# A minibinder on the helical face of cellulose synthase operon protein D

The surface covered by this binder was a largely helical face of cellulose synthase operon protein D from Enterobacteriaceae, where methionines, leucines and aromatic rings lay among polar side chains. All structures and binding outcomes described here were computed predictions, not measurements.

Target sequence: MNDAQLLQYFQNQQTQSGWFALLHTMVENMVANVGESQSHAFLTQMGDDLGKRFPLPLSNTVGELETAINNQLARFNWGYIDIDASETALLIRHRALPTPSDEARQTAWSHAMSAVLEGLYARWLQSQGGKPTVALWRESAPSATEVHFRYQNSR

Starting 91-residue minibinder: SEIERLFAELQEELDIARDEDPPLYRFVSNMKDALRELYGMAQDDLAYVANFDDPMNEYYYDQGMIKLVIVESALRFYIELLREAKAARRQ

Each variant was compared with the parent sequence, the best design up to that point, and only improvements were carried forward. Residues belong to the binder unless labelled as the target's.

## The face spanning target W19, M26 and R75

The L38→V and K67→V mutations were predicted to spare affinity. In helix 2, position 38 exchanged target W19 for target L22, while V67 in helix 3 kept target W19 and added target G18. New hydrogen bonds from Q63 to target S17 and W19 may have offset lost helix 2 packing against target M26 and M30.

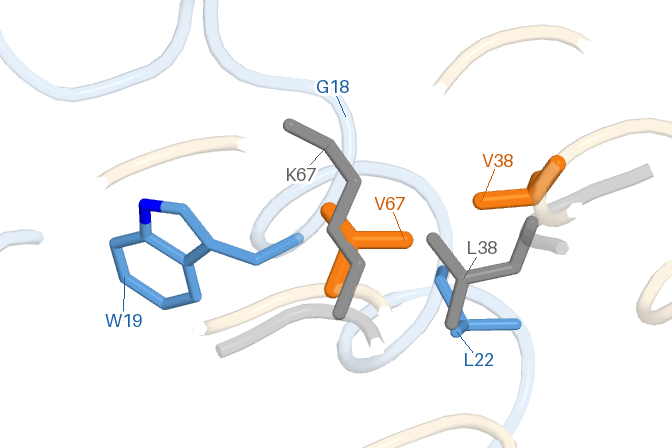
L38→V and K67→V beside target G18, W19 and L22, with old side chains gray, new ones orange and target residues blue. Dashes in these pictures mark polar contacts in a single prediction; the text counts only contacts that most of the models share.

In predicted binding, Q11→L, Y59→D and K67→M made the binder inferior to the parent sequence. Position 11 in helix 1 stayed off the interface, and M67 preserved the contact with target W19. In helix 3, however, target R75 lost its packing with Y59, its salt bridge with E58 and its backbone hydrogen bond with Q63, while M65 left target F54. These combined losses plausibly explained the decline.

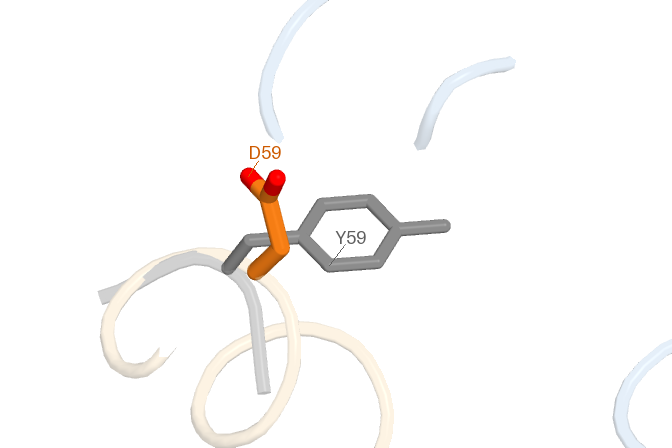
Y59→D, with the old binder laid onto the new pose and no target residue near enough to draw.

The M31→Q variant was expected to bind more strongly than the parent sequence. This helix 2 methionine had rested against target N29, whereas glutamine lay against target M26 and hydrogen-bonded to its backbone. An amide on a side chain of similar length probably supplied a directional anchor. Q31 was carried forward.

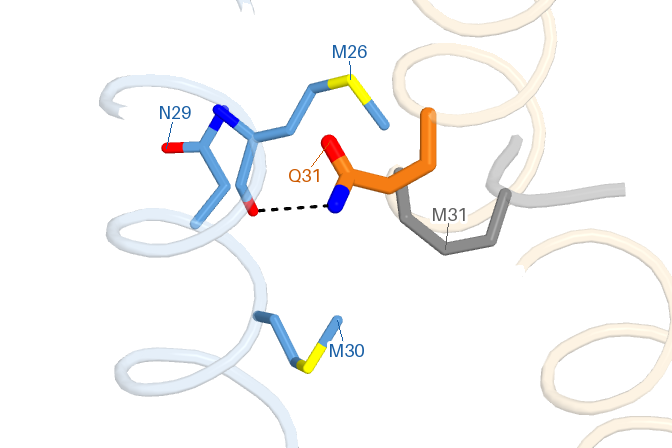
M31→Q beside target M26, N29 and M30.

## The target's N-terminus and the edges of the site

In the modelled complex, F52→N was an affinity-neutral change. This loop position gave up target M1 and L6, Y48 left target L6 and Y9, and D45 lost its hydrogen bond to target Q13. The N-terminal patch therefore seemed to contribute little.

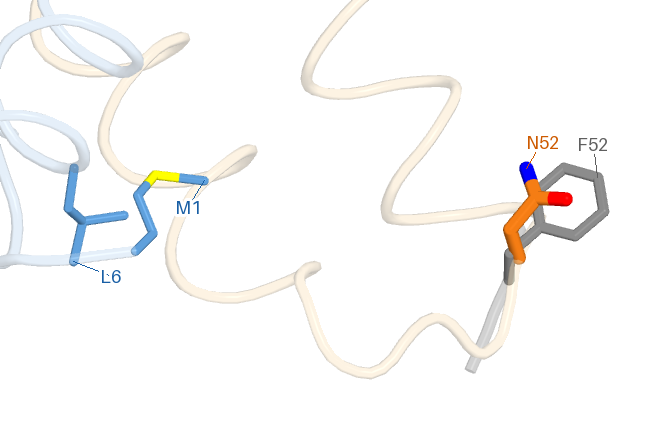
F52→N beside target M1 and L6.

After D45→T, Y48→M and D62→I, the binder was predicted to bind as before. Both helix 2 positions let go of the target's N-terminal segment. In helix 3, I62 traded a salt bridge with target R75 for packing against target R75 and F76 while keeping target F54, so nonpolar contact may have compensated for the missing charge.

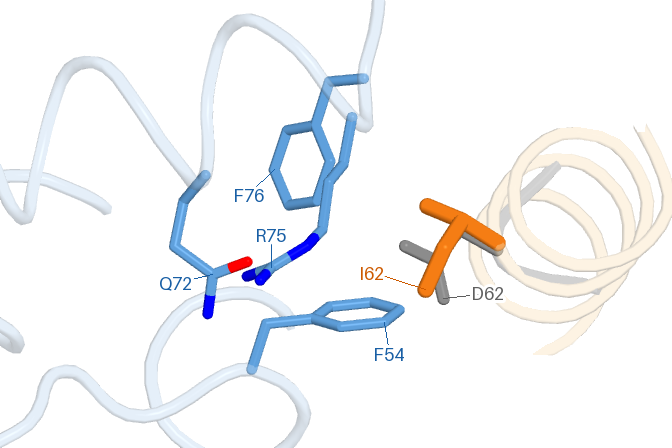
D62→I among target F54, Q72, R75 and F76.

F27→V, F52→Y and V69→A appeared severely detrimental to predicted binding. F27 in helix 2 had covered target N29, M30, N33 and V34, F52 had touched target M1 and L6, and V69 in helix 3 had met target D49, L50 and R53. The variant could not be placed reliably, leaving its contacts unknown. Shrinking two hydrophobic interface residues was a plausible cause, although no mutation was tested alone.

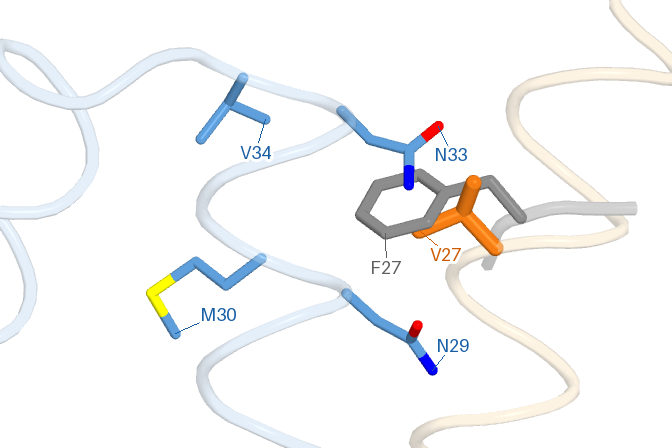
F27→V with target N29, M30, N33 and V34.

The A42→G and F52→H mutations boosted computed affinity. Position 42 in helix 2 made no lasting target contact before or after, and histidine released target M1 and L6. Elsewhere, A74 gained target F42, while D45 and Y48 lost N-terminal contacts. These shifts did not readily explain the improvement. Both mutations entered the parent sequence.

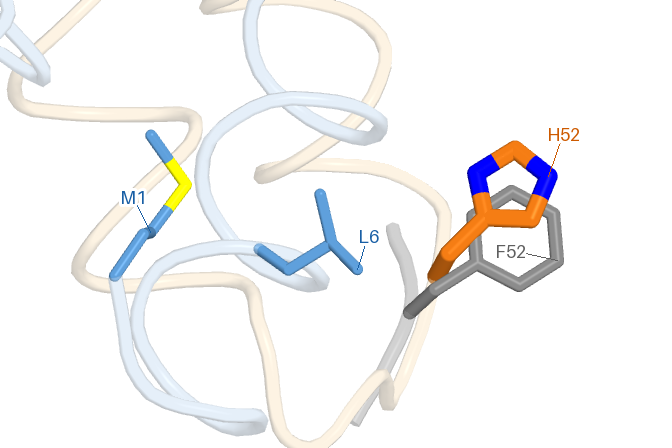
F52→H beside target M1 and L6.

In predicted binding, L24→G left the binder on par with the parent sequence. Neither residue at this helix 2 position engaged the target steadily, and A74 lost its contact with target F42 at no evident cost.

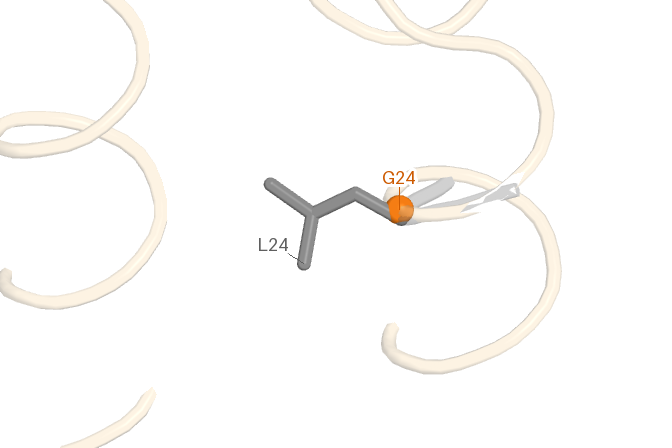
L24→G, with no target residue near enough to draw.

## Helix 3 and the neighbouring rim

The variant combining H52→F, I66→L and A74→F was expected to bind more strongly than the parent sequence. F52 regained target M1 and L6. In helix 3, L66 kept target F76 and exchanged target F54 for target W19, L50 and W78. Where A74 had touched only target F42, phenylalanine also reached target M26, M30 and M46. Flexible methionines accommodate aromatic rings well, and fuller hydrophobic packing probably helped, though the individual contributions were unresolved. All three mutations were carried forward.

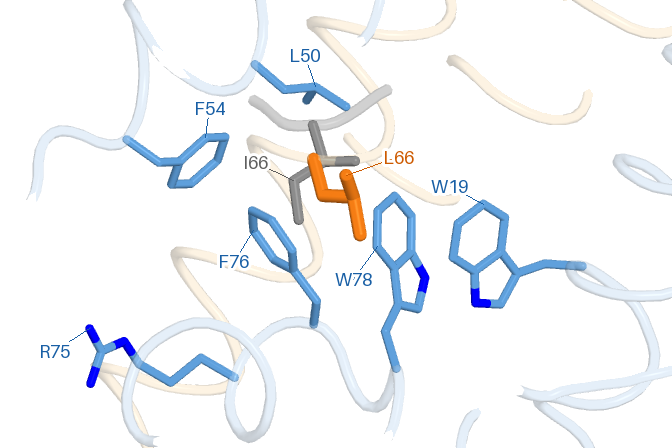
I66→L among target W19, L50, F54, R75, F76 and W78.

In the modelled complex, D45→L, F52→H and K67→M together were affinity-neutral. Position 45 lost its hydrogen bonds to target Y9 and Q13, and H52 left target M1 and L6. M67 still lay against target W19, to which Q63 gained a hydrogen bond. Tolerance of histidine suggested that the preceding gain owed more to positions 66 and 74 than to 52.

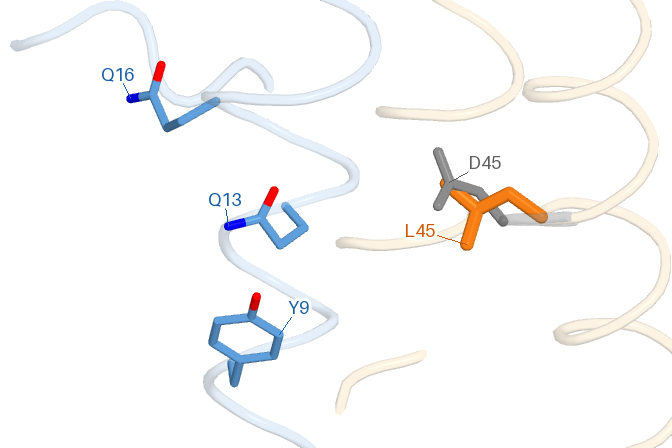
D45→L beside target Y9, Q13 and Q16.

After L81→Y, the binder was predicted to bind about as tightly as before. Leucine in helix 3 had only grazed target V34 and Q38. Tyrosine settled against both, and Y78 reached target M30, but extra packing at this edge apparently added little.

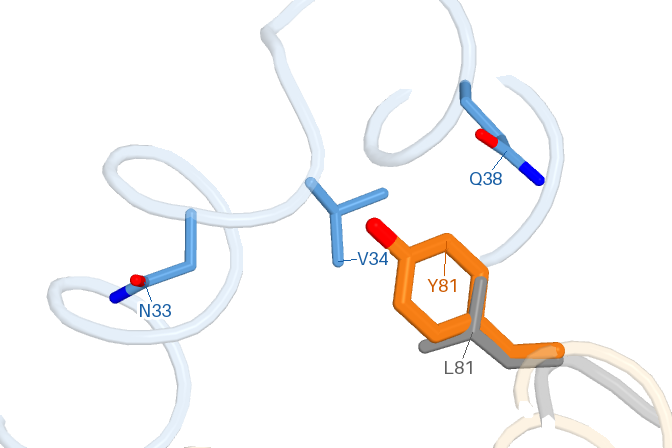
L81→Y beside target N33, V34 and Q38.

F52→N, now in the newer parent sequence, appeared inconsequential for predicted binding. The loop again released target M1 and L6, and D45 lost its hydrogen bonds, further suggesting that this patch was dispensable.

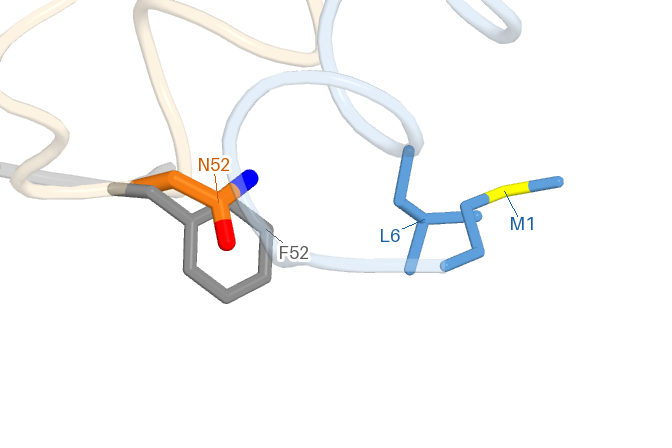
F52→N with target M1 and L6.

The M65→E mutation spared computed affinity. Glutamate leaned on target F54 as methionine had, perhaps because its methylene groups supplied enough nonpolar surface at this helix 3 position.

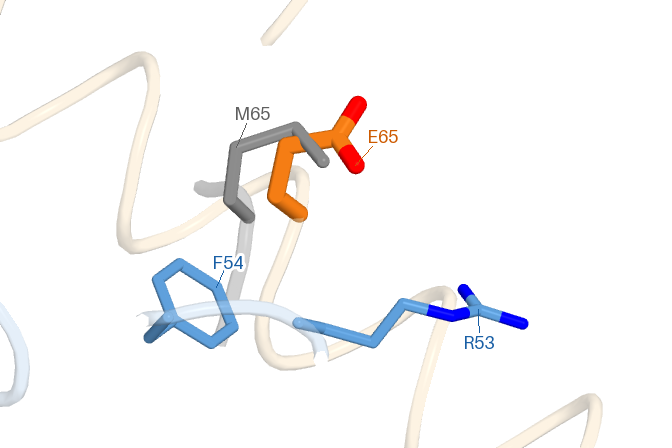
M65→E beside target R53 and F54.

## The target's methionine patch and the polar margins

In predicted binding, D62→N and F77→W left the binder level with the parent sequence. N62 kept a hydrogen bond to target Q72 but lost the contact with target F54 and the salt bridge to target R75. Farther along helix 3, W77 retained target M30, V34 and F42 but not Q38, and the binder's F74 left target M30. The charge at 62 again seemed optional, and either aromatic ring appeared to serve at 77.

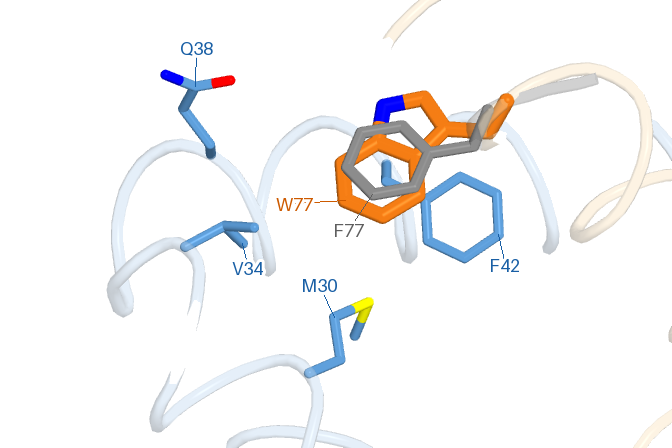
F77→W among target M30, V34, Q38 and F42.

The D45→A variant was expected to bind on par with the parent sequence. Alanine could not maintain the hydrogen bonds to target Y9 and Q13, and Y48 withdrew from target M1, L6 and Y9. Such peripheral hydrogen bonds may be worth little because water can replace them.

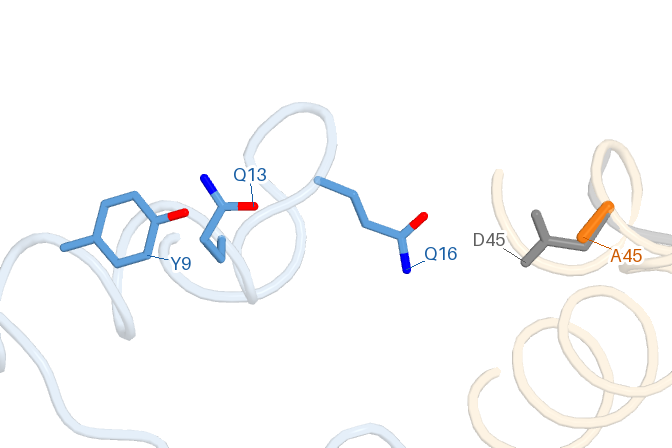
D45→A beside target Y9, Q13 and Q16.

In the modelled complex, E58→W with F74→W was an affinity-neutral change. W58 in helix 3 stayed against target R75, with a backbone hydrogen bond replacing the salt bridge. W74 added target L23 and V27 to phenylalanine's contacts, but I70 lost target L23, so the larger ring may mainly have redistributed the packing.

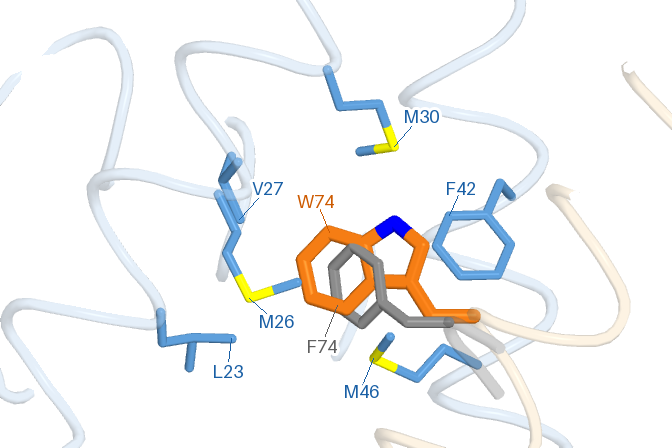
F74→W among target L23, M26, V27, M30, F42 and M46.

After D45→L alone, predicted binding was essentially unchanged. Leucine surrendered the hydrogen bonds to target Y9 and Q13 and found no stable partner, echoing the alanine result.

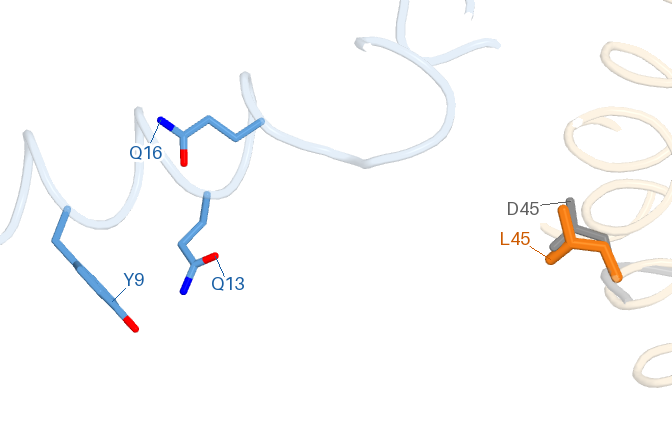
D45→L with target Y9, Q13 and Q16.

A34→D and F52→N appeared inconsequential for computed binding. D34 in helix 2 kept target M26 and added target L22, perhaps with its charge turned toward water. N52 once more gave up target M1 and L6.

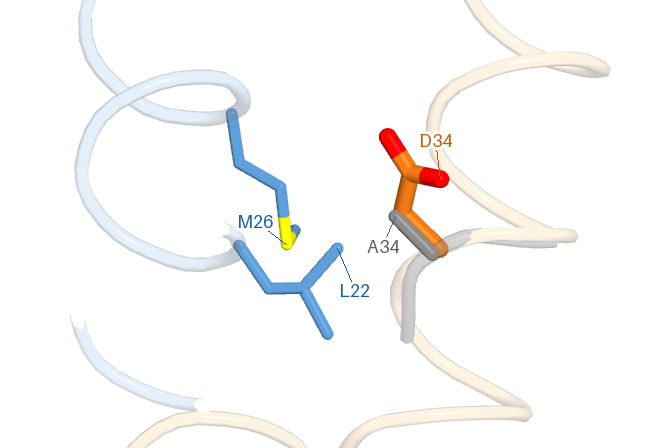
A34→D beside target L22 and M26.

## The interface as a whole

The best design came from the H52→F, I66→L and A74→F variant. With position 52 restored, it differed from the start by M31→Q, A42→G, I66→L and A74→F. Its interface was modelled with confidence, and its predicted binding was far better than that of the starting design.

Final sequence: SEIERLFAELQEELDIARDEDPPLYRFVSNQKDALRELYGMGQDDLAYVANFDDPMNEYYYDQGMLKLVIVESFLRFYIELLREAKAARRQ

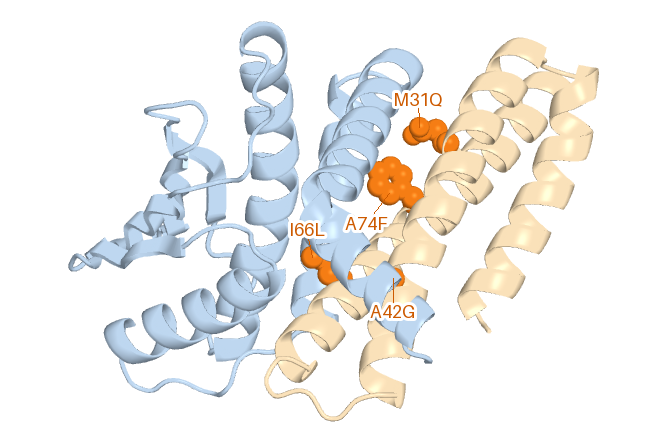
The whole final complex, with the target pale blue, the binder pale orange and side chains that differ from the start as orange spheres.

The predictions favored a continuous hydrophobic face on helices 2 and 3. In helix 3, this meant leucine at 66 against target W19, L50, F76 and W78, together with a large aromatic at 74 against target M26, M30, F42 and M46, supported by V69, I70 and an aromatic at 77. In helix 2, they favored glutamine at 31 to hydrogen-bond with the backbone of target M26, with F27 covering target M30 and V34. Glycine at 42 accompanied a gain, but its role remained unclear.

Positions 45, 48 and 52 tolerated substitution, and added bulk at 81 brought no predicted benefit. Either salt bridge to target R75 could be given up in variants that kept packing there. The changes to avoid were those associated with weaker predicted binding: stripping several contacts from target R75 at once, and shrinking F27 and V69 together.